The target was a DUF1934 domain-containing protein from Halanaerobium.

Target sequence: MTKKVSIKLENEQKLINDQELQQFKNHYQGDFYLKNQKLYLSYQDDAEGIDGAQTILKIDPSQERVLLLRQDPAAMKQDFSSGSKKPGYFKTAYGEIKLAVKTKSLVMELEAESGLIEIDYQVYLGGELNAEHRLKINYKVVN

Starting minibinder sequence: NVKPVSDEEFEEILKSKKGRLSSKEIMILILMAKGSKEQLKLLAAELKKRGTSKYLPFIAYYYRKLNQ

Here is the predicted structure of the unmutated complex.
């Protein structure tokens, strides 16, 4: 059963060769559903796309894993698996940037119709550390 | 395949962009600018101005590669 959900994403970003801290807050309205004991948040985060900008957050508490997938035309994959470094990408029809995400910590506080997920991670490009991040995902099913 | 352009053409392309840039547009601009330090600087400044700084790690990566 699909329910409507309000999603707040907060990301703190620090480039490895720069002391400046960048902060981002985004709010989305989307869909929440359960499938195979995993939680799915689905939302649009590309102002240009209609169908191709769909983003899915797949939350697997049993494996301490969050998978972020955005579909074409600006596809993105980031795999947050606790204690692991996983490959990902940012891809369009014109080119691809391969990346890796090393998840330093992943904490979930999940309720029946709301949740908070906090992820400390590092982004690697070309095998080199490029940025450190703290991502906070806060969602609440809307009645 | 994104073709490189002159620094002056790139600046004109950036000036022509109105409103909020999509992730697709930003990726195309990064791939266009990746061979020019000047274009990468212009792009980074523009993205900071528009509040889309989350893509700065990609720009910093290409800028660093050009210094090597």
């Amino acid at each position: 059963m699909t329910k409507k959900v309000s999603i707040k994403l907060e990301n703190e970003q620090k480039l490895i060769n720069d002391q400046e801290l960048q902060q981002f807050k985004n709010h989305y309205q989307g869909d929440f559903y359960l499938k195979n004991q995993k939680l799915y948040l689905s939302y649009q985060d590309d102002a240009e796309g209609i169908d191709g900008a769909q983003t899915i957050l797949k939350i697997d508490p049993s494996q301490e894993r969050v998978l972020l997938l955005r579909q074409d035309p600006a596809a993105m994959k980031q795999d947050f698996s606790s204690g692991s470094k996983k490959p990902g990408y940012f891809k369009t029809a014109y080119g691809e940037i391969k990346l890796a995400v090393k998840t330093k910590s992943l904490v979930m506080e999940l309720e029946a119709e709301s949740g908070l997920i906090e992820i400390d991670y590092q982004v690697y490009l070309g095998g080199e550390l490029n940025a450190e991040h703290r991502l906070k995902i806060n969602y609440k099913v809307v009645n | 395949n994104v073709k490189p352009v002159s620094d002056e053409e790139f600046e004109e392309i950036l000036k022509s962009k109105k409103g909020r840039l999509s992730s697709k547009e930003i990726m195309i601009l990064i791939l266009m600018a990746k061979g020019s330090k000047e274009q990468l600087k212009l792009l980074a400044a523009e993205l900071k101005k528009r509040g889309t700084s989350k893509y700065l790690p990609f720009i910093a990566y290409y800028y660093r590669k050009l210094n090597q």

All structures and binding outcomes were computational predictions, and none was measured.

## Variant 1: L31F

In the L31F variant, predicted target binding was preserved. L31, in the binder's second helix, lay against target Y94 and G95. Phenylalanine kept both contacts and reached target I97, but binder M27 and F58 lost touch with target E96 and L99, respectively, possibly offsetting the gain. The starting design remained the parent sequence.

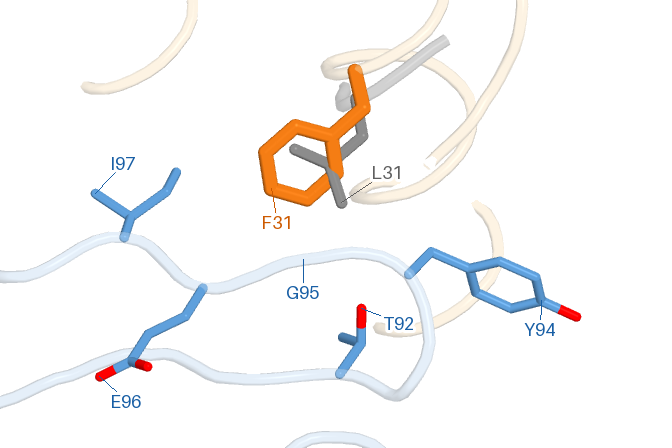
L31F beside target Y94, G95 and I97, with the old side chain gray, the new one orange and target residues blue. In every panel, a dashed line is a polar contact in that particular model; some don't hold up in repeat predictions, and the text doesn't count them.

## Variant 2: F58R

Under F58R, the modelled interface became much weaker. F58, in the binder's fourth helix, had rested on a hydrophobic patch of target F90, I97, L99 and L125. The variant could not be placed reliably, probably because burying a charge there is costly, and it was discarded.

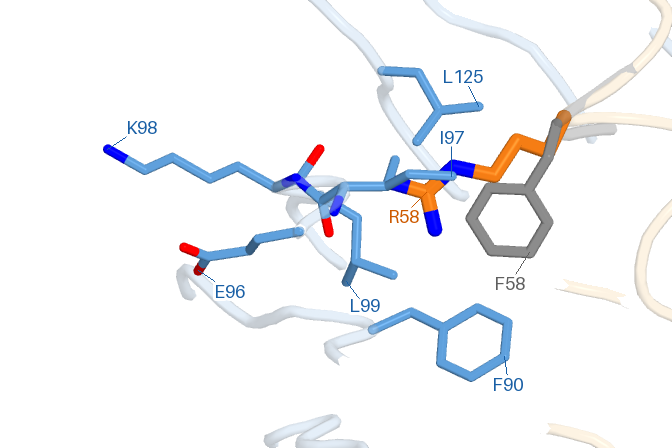
F58R overlaid on the parent pose, with target F90, I97, L99 and L125.

## Variant 3: S22E

S22E left predicted affinity about unchanged and was not kept. The binder's loop serine had only grazed target D46 and E48. Glutamate sat near the like charge of target D51, while binder R20 gained a hydrogen bond to the target D46 backbone, so the effects may have cancelled.

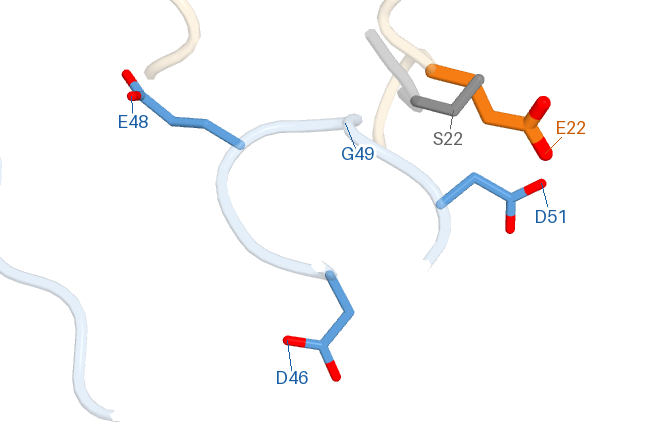
S22E near target D46, E48, G49 and D51.

## Variant 4: F58D

When F58D was introduced into the parent sequence, predicted binding was greatly weakened, and no dependable complex emerged. Aspartate is short and charged, so it presumably could neither cover target F90 and I97 nor shed its water cheaply beside them. With both charges unfavorable, F58 stayed.

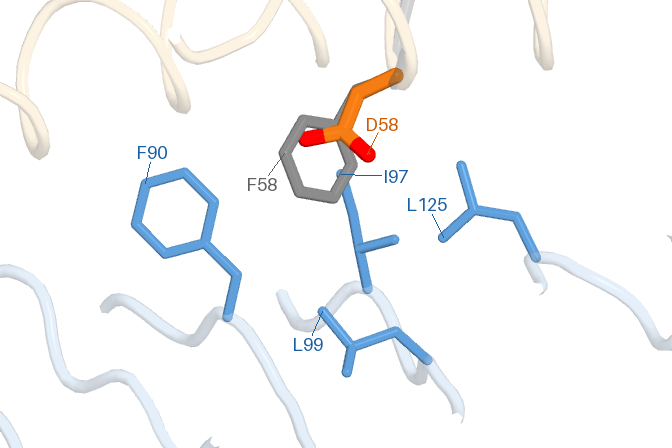
F58D overlaid on the parent pose, with target F90, I97, L99 and L125.

## Variant 5: K65A

For the K65A variant, binding was expected to be weaker than that of the parent sequence, and its placement was uncertain. K65, in the binder's fourth helix, had made no consistent target contact, so the contacts did not explain the loss. Lysine was retained.

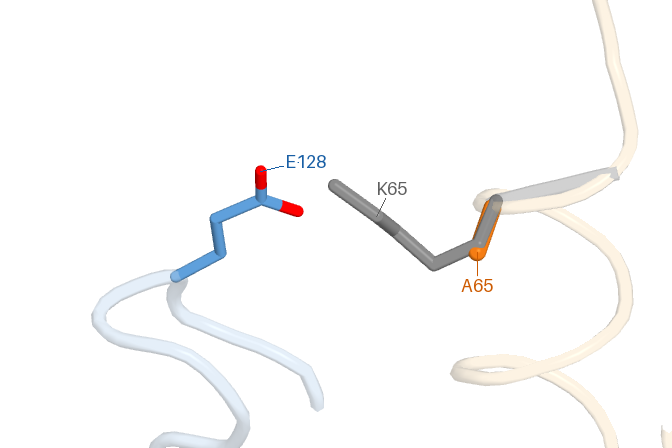
K65A overlaid on the parent pose, near target E128.

## Variant 6: R64E

With R64E applied, computed binding was sharply reduced. From the binder's fourth helix, R64 had formed a salt bridge with target E128 and a hydrogen bond with target N130. Reversing the charge likely turned attraction into repulsion, although no reliable structure was available to confirm this. The replacement was dropped.

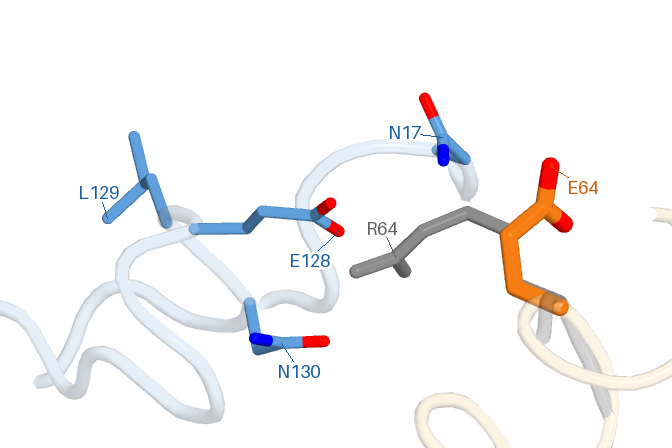
R64E overlaid on the parent pose, with target E128, L129 and N130.

## Variant 7: R64I

In the R64I variant, predicted binding was greatly diminished, and the binding mode was unresolved. Isoleucine would not repel target E128, but it could neither pair with it nor donate a side-chain hydrogen bond to target N130. This suggested that arginine's polar contacts themselves mattered, and binder R64 stayed.

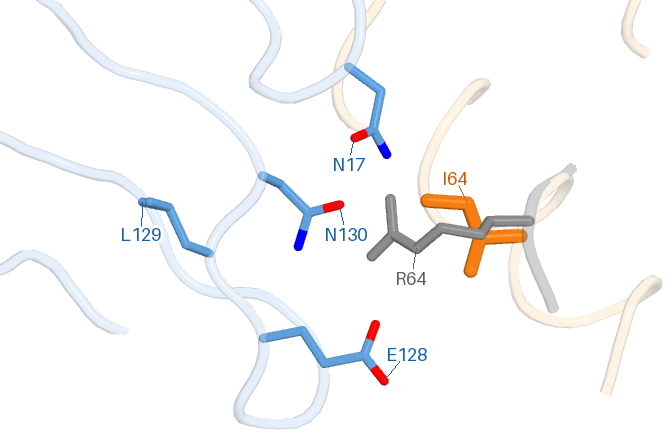
R64I overlaid on the parent pose, with target E128, L129 and N130.

## Variant 8: I28M

Under I28M, the modelled interface became much stronger. Both side chains met target Y94 from the binder's second helix, and the contact changes lay nearby. Binder S23 gained contact with target F90, and binder K24 shifted from target P73 to T92 and Y94. The flexible, unbranched methionine may have let the helix settle more closely on this surface. This variant became the parent sequence.

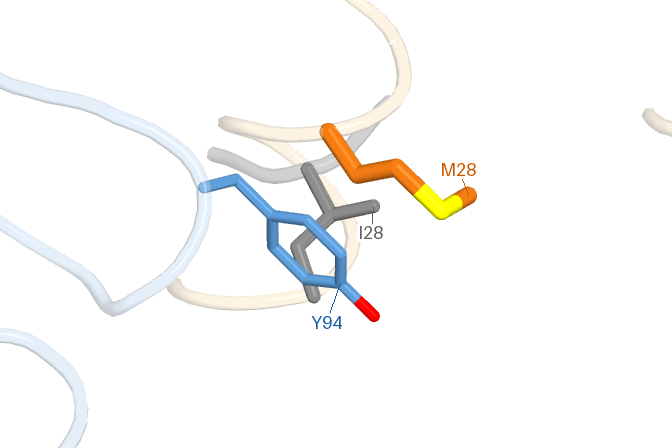
I28M beside target Y94.

## Variant 9: S23Y

S23Y lowered predicted affinity steeply and was rejected. In the parent sequence, this second-helix serine hydrogen-bonded to target E48 and lay against target F90. The variant had no well-defined position on the target, plausibly because a tyrosine ring was too bulky for so close an approach.

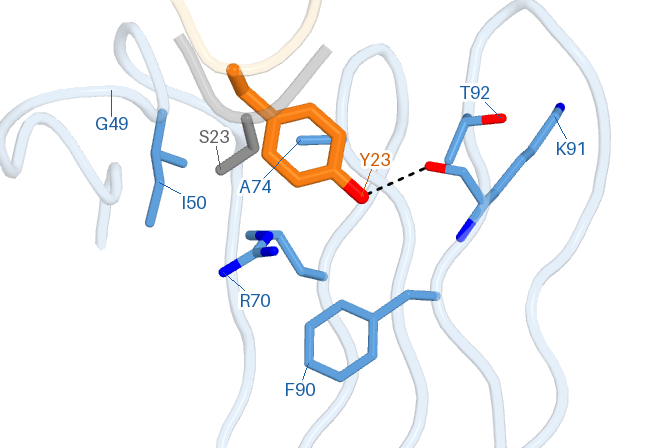
S23Y among target G49, I50, R70, F90 and T92.

## Variant 10: Y55A

When Y55A was introduced, predicted binding was severely weakened. Y55, in the binder's fourth helix, had hydrogen-bonded to target R70 and leaned on target F90. Alanine lacks both the hydroxyl and the ring, which probably explained why no convincing complex was obtained. Tyrosine was kept.

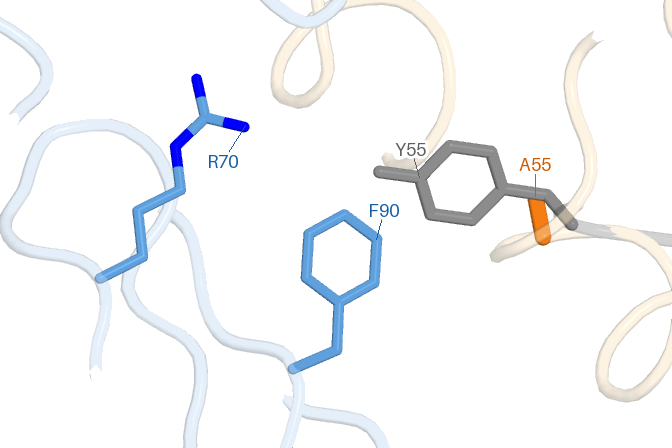
Y55A with target R70 and F90.

## Variant 11: S22K

For the S22K variant, binding was expected to be on par with that of the parent sequence. Lysine made fuller contact with target E48 than serine had, but formed no salt bridge. Neither charge had helped at this binder loop position, suggesting that it was peripheral, and serine remained.

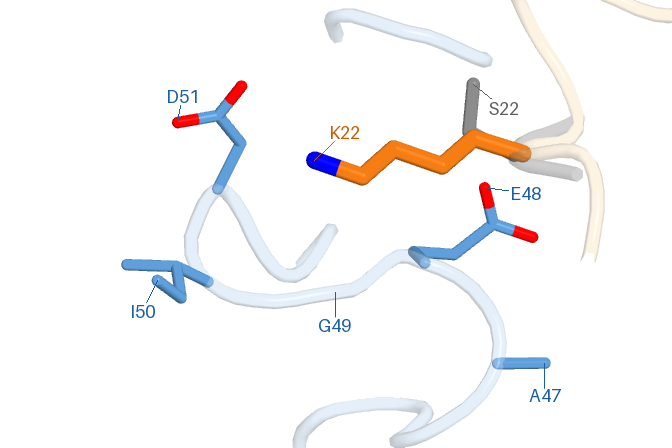
S22K near target A47, E48, G49 and D51.

## Variant 12: K54E

With K54E applied, computed binding was enhanced. In the binder's fourth helix, K54 had touched target F24 and paired with target D45, but sat close to the positive target R70. Glutamate instead formed a salt bridge with R70 and contacted target I50 and M76. Exchanging repulsion for attraction was a likely source of the gain.

The backbone of binder L21 also gained hydrogen bonds to target E48 and G49, and that of binder S23 to target D51. The second helix gave up some packing against target F90 and T92. K54E was carried forward with I28M.

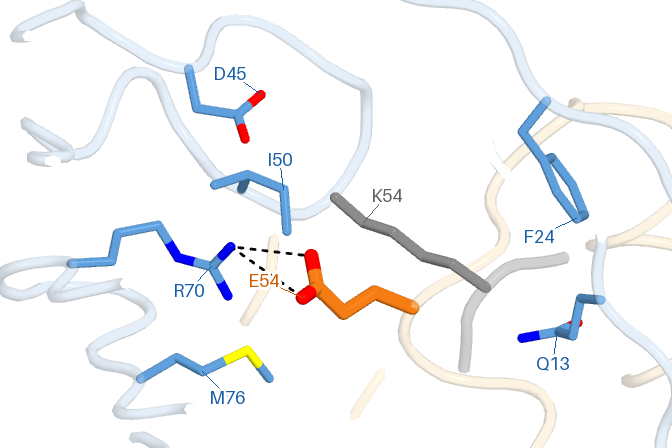
K54E among target F24, D45, I50, R70 and M76.

## Variant 13: M28W and L31K

In the variant combining M28W and L31K, predicted binding was greatly diminished. Both binder positions had rested on target Y94. Lysine still did, but tryptophan only brushed it, and binder V2 lost its contact with that ring. Excess bulk or a charge in this nonpolar cluster could have been responsible, but the two were not tested separately. Neither was kept.

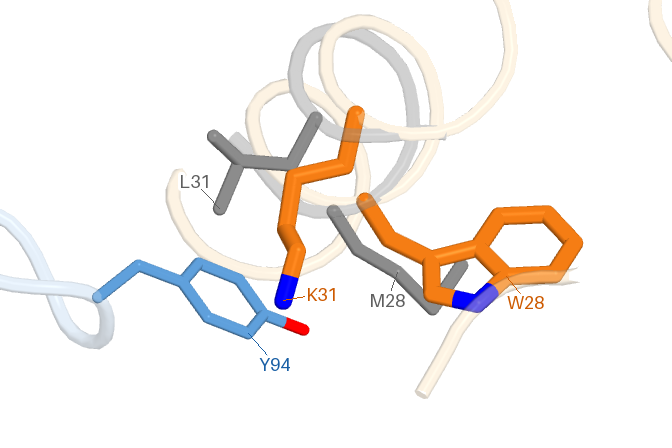
M28W and L31K beside target Y94.

## Variant 14: S53R

Under S53R, the modelled interface became neither appreciably stronger nor weaker. In the binder's fourth helix, arginine kept serine's contact with target F24 and added hydrogen bonds to target N26 and Y28 and a salt bridge with target D45. However, it approached the positive target R70, and backbone hydrogen bonds from binder positions 53 and 61 to target Q13 and N130 disappeared. These changes apparently balanced, and serine stayed.

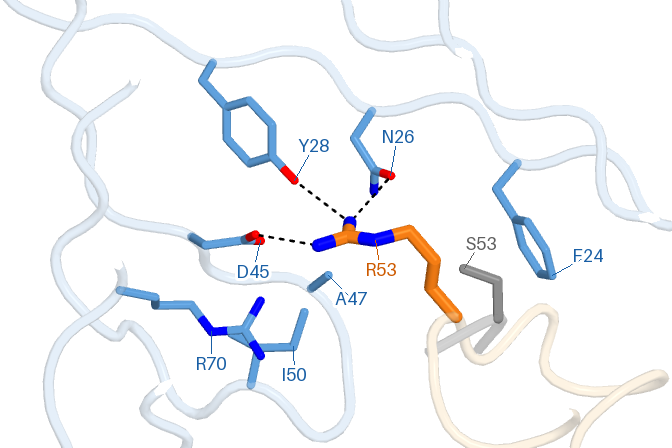
S53R among target F24, N26, Y28, D45 and R70.

## Variant 15: T52V and F58I

Together, T52V and F58I raised predicted affinity. The binder's loop threonine had only skimmed target F24 and E48, whereas valine packed against E48. Binder I58 kept target F90 and I97 but no longer reached L125. Given the charged replacements at position 58, this suggested that the site needed a hydrophobic side chain, though not necessarily a ring. Neither replacement could be credited alone, and both entered the parent sequence.

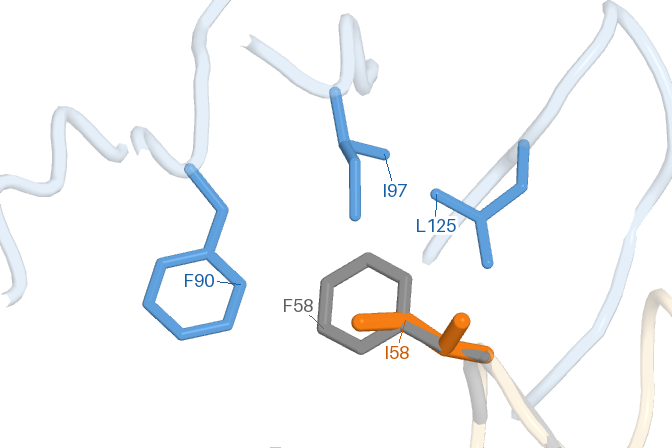
F58I with target F90, I97 and L125.

## Variant 16: R20L and R64F

When R20L and R64F were introduced, predicted binding was greatly weakened, leaving the binder's position uncertain. Binder loop residue R20 had hydrogen-bonded to the target D46 backbone and touched target E48. Binder R64 had paired with target E128 and hydrogen-bonded to target N130 and the L129 backbone. Nonpolar side chains could make none of these polar bonds. Earlier results at position 64 implied that R64F might suffice for the loss, so the effect of R20L remained unknown. Both arginines stayed.

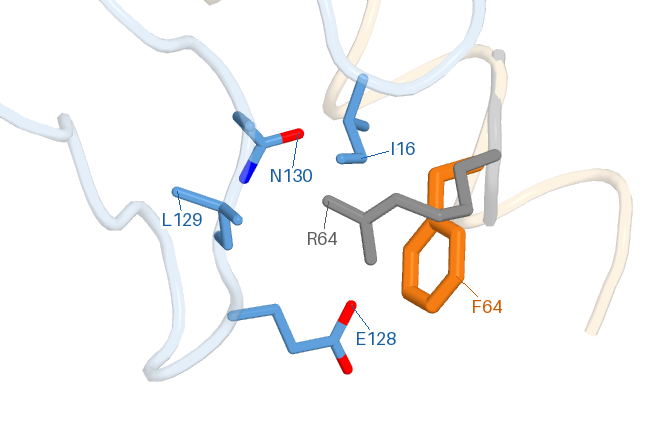
R64F overlaid on the parent pose, with target I16, E128, L129 and N130.

## Variant 17: S22N

For the S22N variant, binding was expected to roughly match that of the parent sequence. Like serine, asparagine made only glancing contact with target G49 and D51, again consistent with a peripheral position. A new contact between binder Y63 and target N17 brought no evident benefit, and the replacement was not adopted.

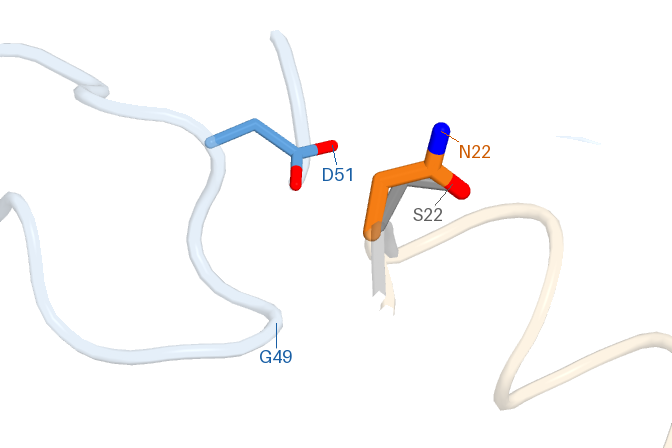
S22N near target G49 and D51.

## Final design and target preferences

The best design was variant 15, which carried I28M, T52V, K54E and F58I. It was predicted to bind far better than the starting design, and its interface was modelled with confidence.

Final sequence: NVKPVSDEEFEEILKSKKGRLSSKEIMMLILMAKGSKEQLKLLAAELKKRGVSEYLPIIAYYYRKLNQ

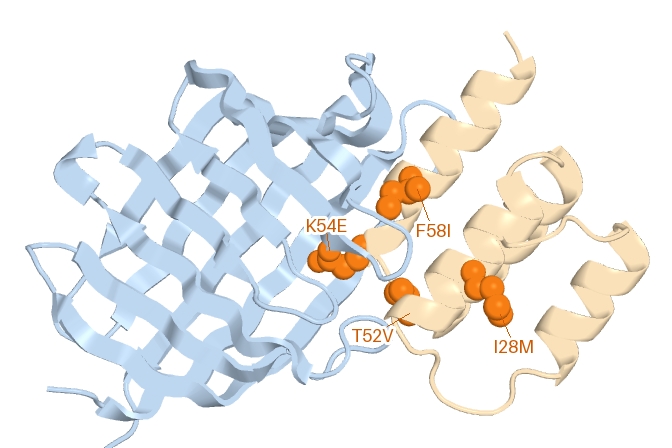
The final complex, with the target pale blue, the binder pale orange and side chains that differ from the start as orange spheres.

The predictions favored a nonpolar center flanked by matched charges. In the binder's fourth helix, this meant a hydrophobic residue at 58 against target F90 and I97, tyrosine at 55 beside target F90, glutamate at 54 opposite target R70, and arginine at 64 for target E128 and N130. Lysine was preferred to alanine at 65 and also paired with target E128 in the final complex. In the second helix, the predictions favored a small serine at 23, methionine at 28 and a nonpolar residue at 31, the last two against target Y94.

Binder position 22 tolerated varied polar residues, and extra contacts from arginine at 53 gave no net gain. The predictions argued against charge at 58, acidic or nonpolar residues at 64, bulk at 23, truncation at 55, and tryptophan at 28 combined with lysine at 31.